Mutational analysis of a minibinder against human uteroglobin

The target was human uteroglobin, with the sequence: EICPSFQRVIETLLMDTPSSYEAAMELFSPDQDMREAGAQLKKLVDTLPQKPRESIIKLMEKIAQSSLCN

The starting minibinder had the sequence: SKKLEKLFKEAEVILEKIIKVLTQIYLDEMKIIRMAKKAKKKGDKKMLEKTQRYEDRVVRVGRGKLMILAEEAEEVNKKIDEAEAEEAAQ

The two are predicted to dock like this:
């Protein structure tokens, strides 16, 4: 089940700049270790080709439209 | 329709797997950061080298899993698009 705010974090992870991703993460009040781990995850995701990333985003959008989140 | 309902359930399974992989990578990176900080505090160069090899494996394995799941996502996305187009044409 994916809610709009969580969907935004995953979308910024996949498609946006590191600064946009970091801003989305601040909603969760991360400590320094959490910020560093998030940055490493973002770095890994940014090594994926654009097409795989877009396929995952499209999948999330289809599921959100199916009303699995409020 | 029963066809679309089945496809959306397939899509949910794939997304759940993707989220689990991303979550596991994140948790592994938390462990790696803590291991590296501990090793630096002790001046333990062997532990730092081991930690780096662990991170390299986490990245390689995690990226591979995401590539496979992204292919599965592409396939189910196409099936959903085709089913929706068929129903719209009726």
């Amino acid at each position: 089940e994916i809610c709009p705010s969580f969907q935004r974090v995953i979308e910024t992870l996949l498609m946006d700049t590191p600064s946009s991703y970091e801003a989305a993460m601040e909603l969760f009040s991360p400590d320094q270790d959490m910020r560093e781990a998030g940055a490493q995850l973002k770095k890994l995701v940014d090594t994926l080709p654009q097409k795989p990333r877009e396929s995952i985003i499209k999948l999330m959008e289809k599921i959100a439209q199916s009303s699995l989140c409020n | 329709s029963k066809k679309l309902e089945k496809l959306f359930k397939e899509a949910e399974v794939i997304l759940e797997k993707i989220i689990k992989v991303l979550t596991q990578i994140y948790l592994d990176e938390m462990k790696i950061i803590r291991m590296a900080k501990k090793a630096k505090k002790k001046g333990d160069k062997k532990m730092l080298e081991k930690t780096q090899r662990y991170e390299d494996r986490v990245v390689r394995v995690g990226r591979g899993k995401l590539m496979i799941l992204a292919e599965e996502a592409e396939e189910v996305n196409k099936k959903i698009d085709e089913a929706e187009a068929e129903e719209a044409a009726q």

All structures and outcomes were computed rather than measured, so every effect on binding should be read as a prediction.

The first trial made V59N in the binder's second helix, where the valine rested against target L44. The mutation was predicted to stabilize the complex slightly, and the variant became the reference, the design on which further mutations were made and judged. N59 still touched L44. A polar side chain may have suited the surroundings better, although the contacts did not explain the gain.

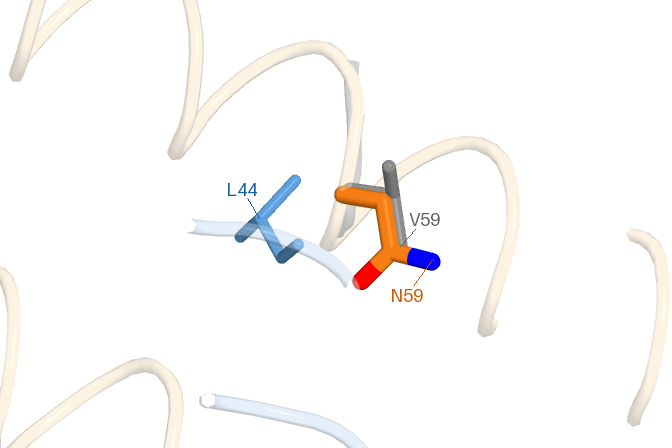
V59N beside target L44, with the old side chain in gray, the new one in orange and target residues in blue. Only one of the repeated predictions is pictured each time, with dashes for its possible hydrogen bonds; only those that persist from model to model count as bonds in the text.

Trial 2 introduced I19T in the first helix, at an isoleucine lying against target F6. Predicted affinity hardly moved, and the reference was kept. Threonine also reached F6, which suggested that a smaller branched residue could maintain this contact.

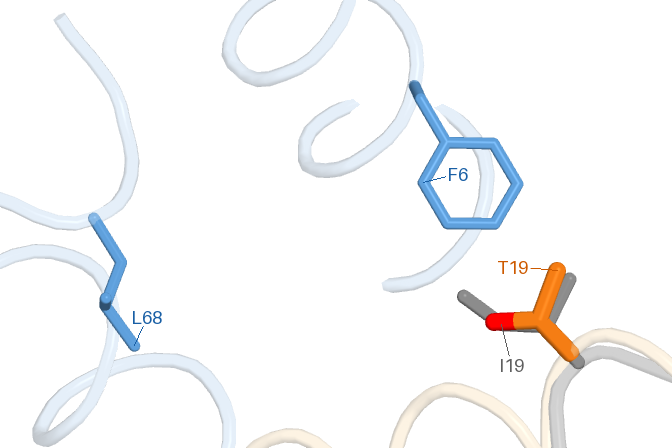
I19T with target F6 and L68.

In trial 3, A73N enlarged a second-helix alanine that faced target S55 and L59. No appreciable gain or loss was predicted, so alanine stayed. The asparagine retained these neighbors and hydrogen-bonded to S55, including its backbone. The new bonding may only have repaid the cost of taking an amide out of water.

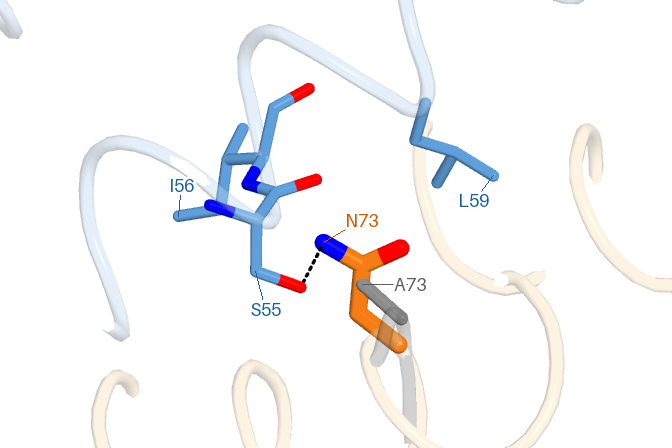
A73N with target S55, I56 and L59.

Trial 4 tested D81E, lengthening a second-helix acid that formed salt bridges with target K58 and K62. The variant was expected to bind about as well as the reference and was set aside. Glutamate preserved the salt bridges and also lay against K62, so side-chain length seemed unimportant while the charge was retained.

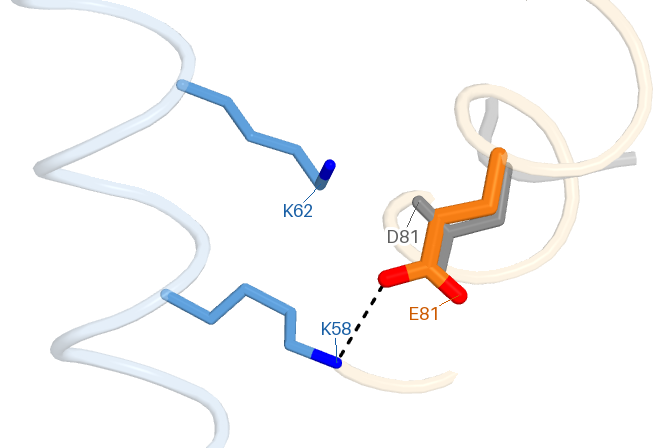
D81E with target K58 and K62.

Trial 5 combined E12R and M30Y in the first helix, where E12 touched target I63 and M30 touched target D33, M34 and A37. The pair left predicted binding essentially unchanged and was not adopted. R12 met target L68 instead of I63, while Y30 kept D33 and M34 but lost A37. The contacts seemed rearranged without net benefit, though opposing effects of the mutations could not be excluded.

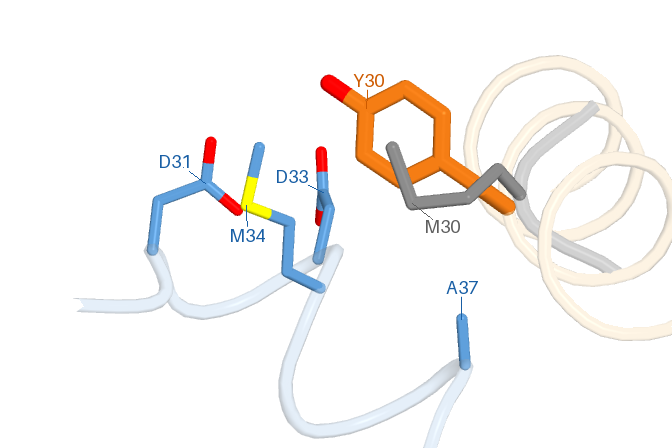
M30Y with target D31, D33, M34 and A37.

In trial 6, I33V shortened a first-helix residue that sat against target E36 and A37. The complex was predicted to be about as stable as before, and the reference stood. Valine touched target D33 and E36, apparently exchanging one contact for another of similar value.

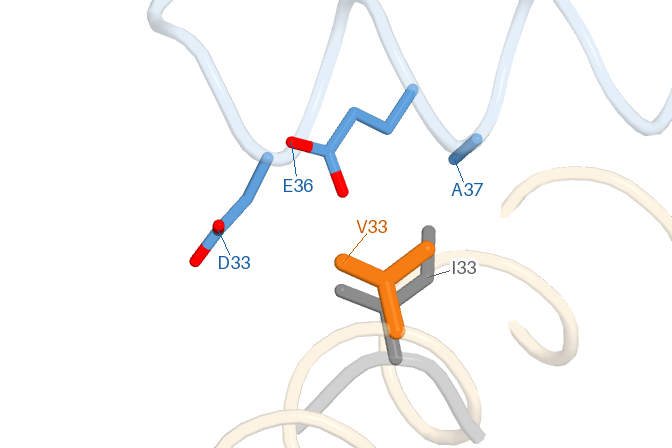
I33V with target D33, E36 and A37.

Trial 7 placed an aromatic ring in the first helix through E29Y, replacing a glutamate that contacted target A37 and Q40. This was expected neither to enhance nor to reduce affinity appreciably, and glutamate remained. Tyrosine kept those contacts and extended to target L41, but the extra hydrophobic contact seemed to add little.

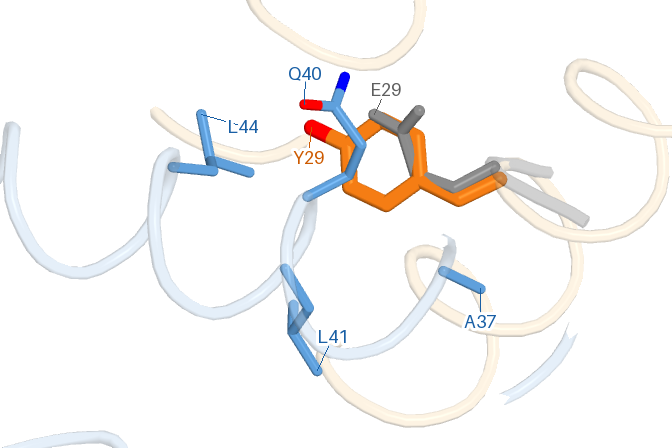
E29Y with target A37, Q40, L41 and L44.

Trial 8 made E12H, altering the first-helix glutamate next to target I63. The prediction was level with the reference, which was retained. Histidine touched target L68 as well as I63. Together with the arginine variant, this suggested that binder position 12 had no strong preference for charge.

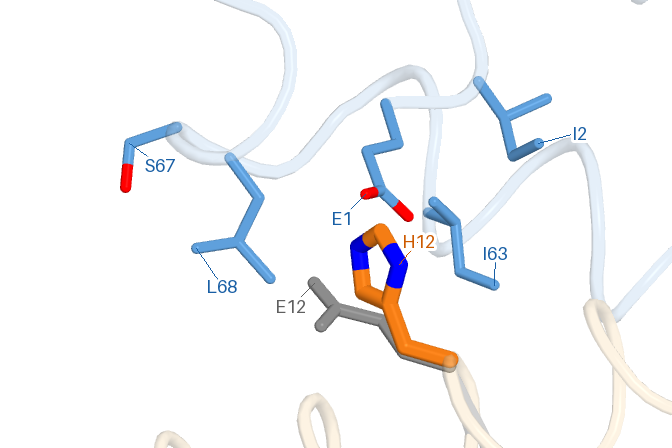
E12H with nearby target residues, including I2, I63 and L68.

Trial 9 paired L15F with E29N in the first helix. L15 lay against target M60, I63 and L68, and E29 against target A37 and Q40. The double mutant was expected to be a stronger binder and became the reference, with V59N carried along. F15 kept M60 and I63, gave up L68 and reached target I2 and L59. N29 retained the glutamate's neighbors and formed a hydrogen bond to the backbone of A37, while binder I19 gained contact with target I10. The ring plausibly filled the hydrophobic patch more fully, and an amide can donate a hydrogen bond where a carboxylate cannot. Neither mutation was tested alone, so the credit could not be divided.

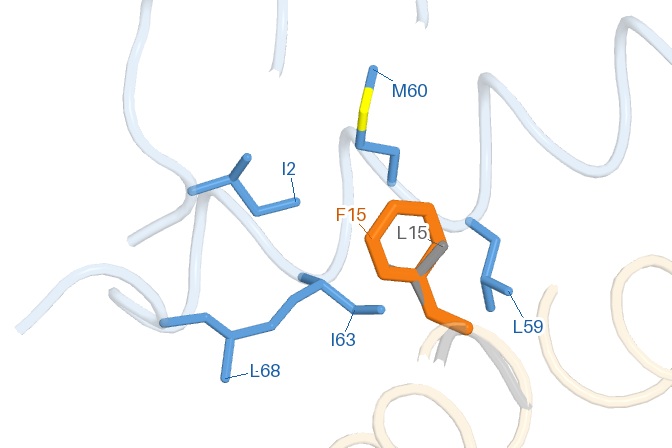
L15F with target I2, L59, M60, I63 and L68.

Trial 10 applied I33V to this new reference, in which the isoleucine still touched target E36 and A37. The predicted effect was negligible, and isoleucine was kept. As before, valine contacted target D33 and E36, suggesting that the nearby change at binder position 29 had not altered this site's tolerance.

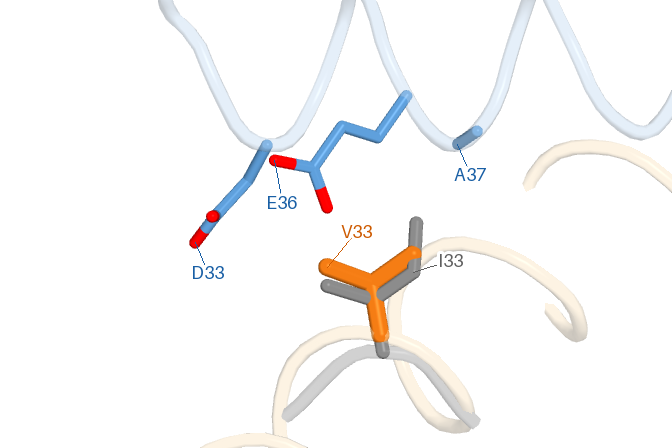
I33V beside target D33, E36 and A37.

In trial 11, Y26L replaced a first-helix tyrosine that lay against target M34, A37 and G38 and hydrogen-bonded to the backbone of M34. There was a slight predicted gain, and the mutation joined the reference. Leucine touched only A37, and binder N29 lost its contact with target Q40, so the contacts did not account for the result. Leucine's greater tendency to form a helix, or an easier fit for its smaller side chain, may have contributed.

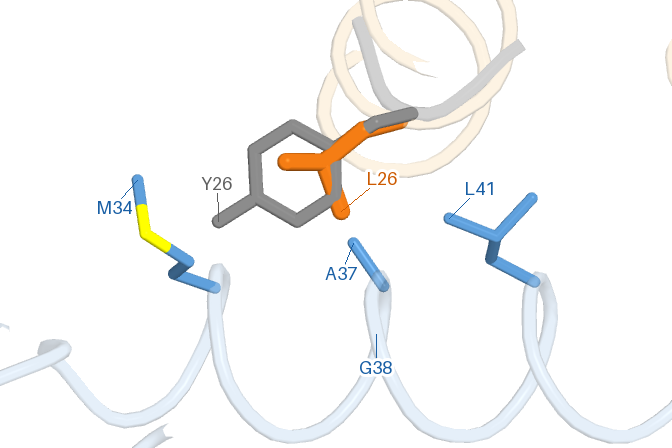
Y26L with target M34, A37, G38 and L41.

Trial 12 used I33A to remove most of the side chain facing target E36 and A37. Modeled affinity stayed about the same, and the mutation was not carried forward. Alanine only grazed E36, and the salt bridge from binder R34 to target D33 disappeared. As with valine, the likely reading was that bulk at binder position 33 contributed little.

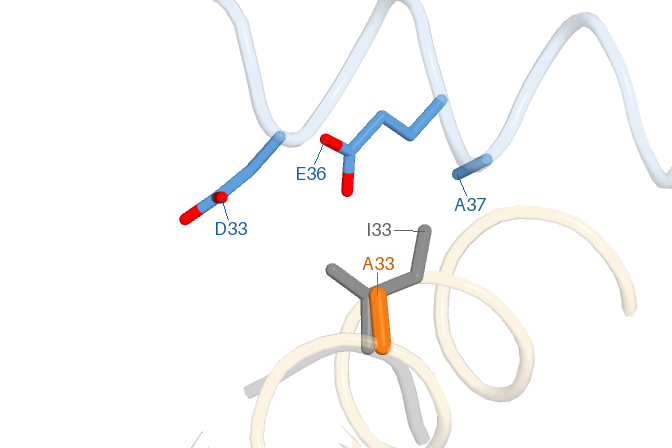
I33A with target D33, E36 and A37.

Trial 13 combined N59D and D81E in the second helix, where N59 touched target L44 and D81 paired with target K58 and K62. The variant was expected to be a comparable binder and did not replace the reference. D59 stayed against L44, and E81 maintained the salt bridges. Elsewhere, binder N29 and E55 gained hydrogen bonds to target Q40, while binder R34 and E74 lost their salt bridges to target D33 and K51, respectively. These shifts may have canceled out. Since D81E alone had made little difference earlier, aspartate was probably tolerated at position 59.

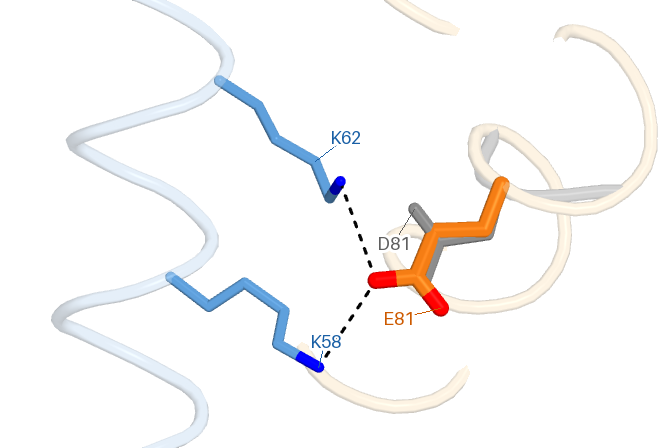
D81E beside target K58 and K62.

In trial 14, M67K put a charge on a second-helix position that contacted target L48, P49 and P52. The mutation was predicted neither to boost nor to diminish binding noticeably, and methionine was retained. Lysine made no persistent contact with the target. It may have turned toward solvent, and the absence of a penalty suggested that the methionine's contacts were dispensable.

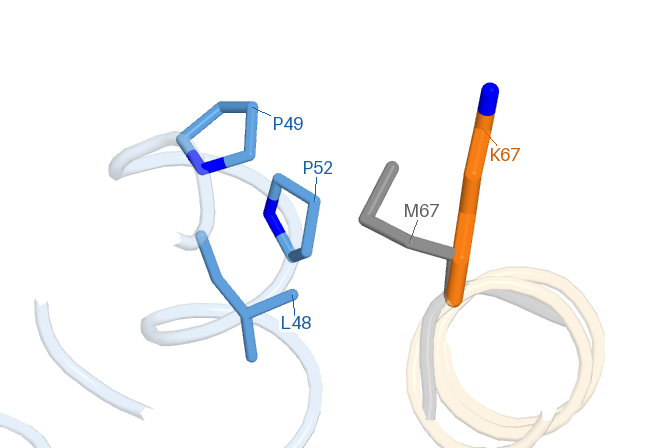
M67K with target L48, P49 and P52.

Trial 15 made I25V, trimming a first-helix isoleucine set against target L41 and L44. Predicted stability of the complex was little altered, and the reference stayed in place. Valine reached the same leucines, which probably explained why the missing carbon mattered so little.

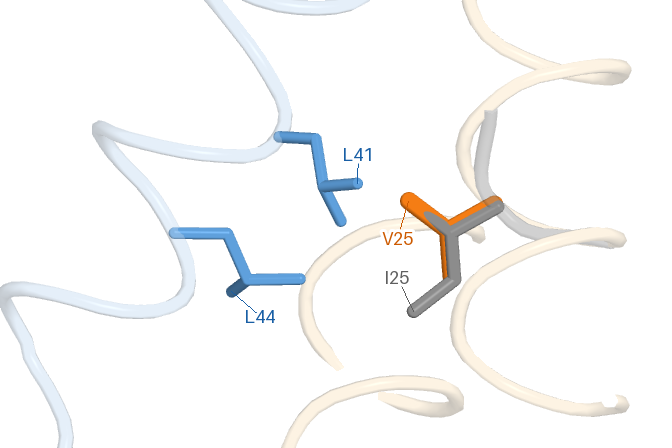
I25V with target L41 and L44.

Trial 16 changed adjacent first-helix residues with D28E and N29H. D28 had no lasting target contact, whereas N29 touched target A37 and hydrogen-bonded to its backbone. Affinity was expected to remain similar, and neither mutation was kept. E28 likewise did not engage the target. H29 lost the hydrogen bond but touched A37 and Q40, and binder L26 reached target L41. The bond therefore seemed either minor or replaceable by packing.

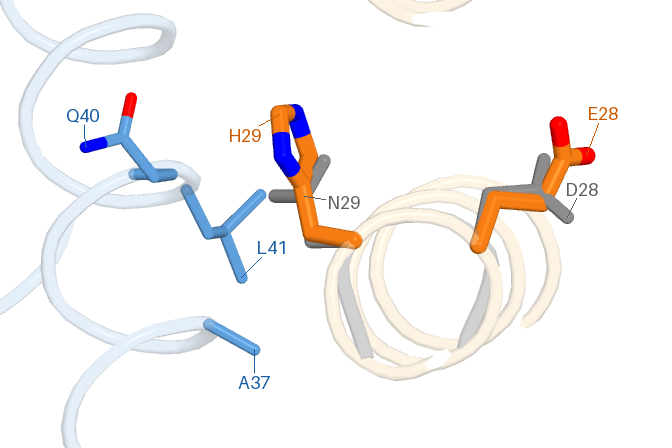
N29H and D28E with target A37, Q40 and L41.

Trial 17 introduced N77Y in the second helix, where the asparagine hydrogen-bonded to the backbone of target S55 and lay against target K58, L59 and K62. No clear predicted gain or loss followed, and the reference was unchanged. Tyrosine rested on S55, K58 and L59 without the hydrogen bond. Binder D81 lost its salt bridge to K58 while binder E84 formed one with K62, so the changes may have offset one another.

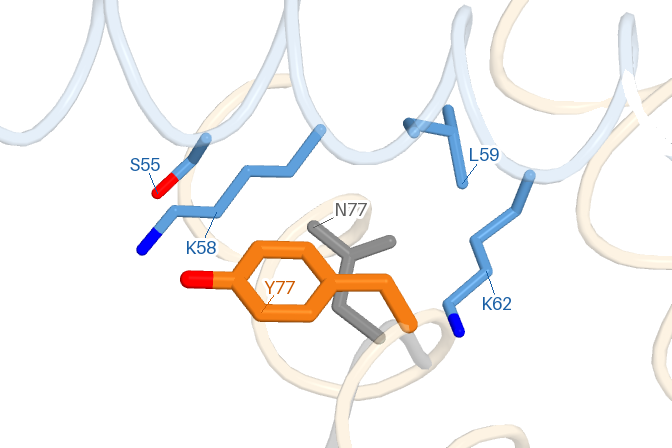
N77Y with target S55, K58, L59 and K62.

The best design overall was the reference established in trial 11, carrying L15F, Y26L, E29N and V59N. It was expected to be a far stronger binder than the starting design, and its interface was modeled with confidence. Its sequence was: SKKLEKLFKEAEVIFEKIIKVLTQILLDNMKIIRMAKKAKKKGDKKMLEKTQRYEDRVNRVGRGKLMILAEEAEEVNKKIDEAEAEEAAQ

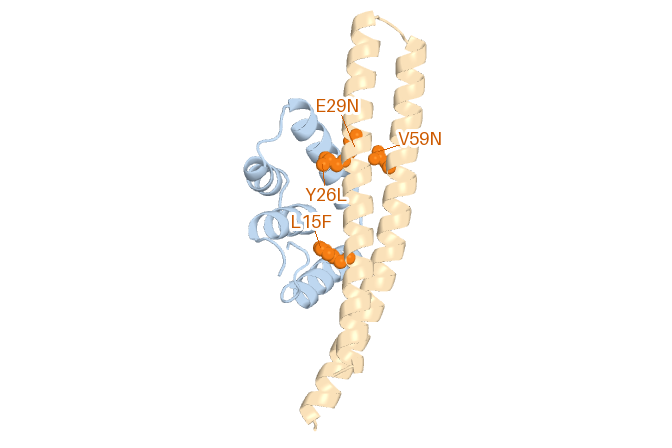
The final complex, with the target in pale blue, the binder in pale orange and the side chains changed by L15F, Y26L, E29N and V59N as orange spheres.

Taken together, the predictions favored a largely hydrophobic binder face with charged residues at its ends. Binder I14, F15, I18, I19 and L22 covered target I2, F6, I10, L13, I56, L59, M60 and I63, while isoleucine or valine at binder position 25 met target L41 and L44. At the ends, binder R34 and K37 paired with the target's acidic D33 and E36 patch, and either acid at position 81 paired with target K58 and K62. Several of these positions were never varied, so their roles rested on modeled contacts alone.

The favored changes were phenylalanine at position 15 together with asparagine at 29 and, by slight margins, leucine at 26 and a small polar residue at 59. Positions 12, 19, 30, 33, 67, 73 and 77 tolerated the substitutions tried. No trial was predicted to destabilize the complex clearly, so no side chain was ruled out. What the predictions discouraged was adding bulk or hydrogen bonds merely to make more contacts: tyrosine at 29 and asparagine at 73 brought no benefit, and tyrosine at 26 fared slightly worse than a leucine that touched less of the target.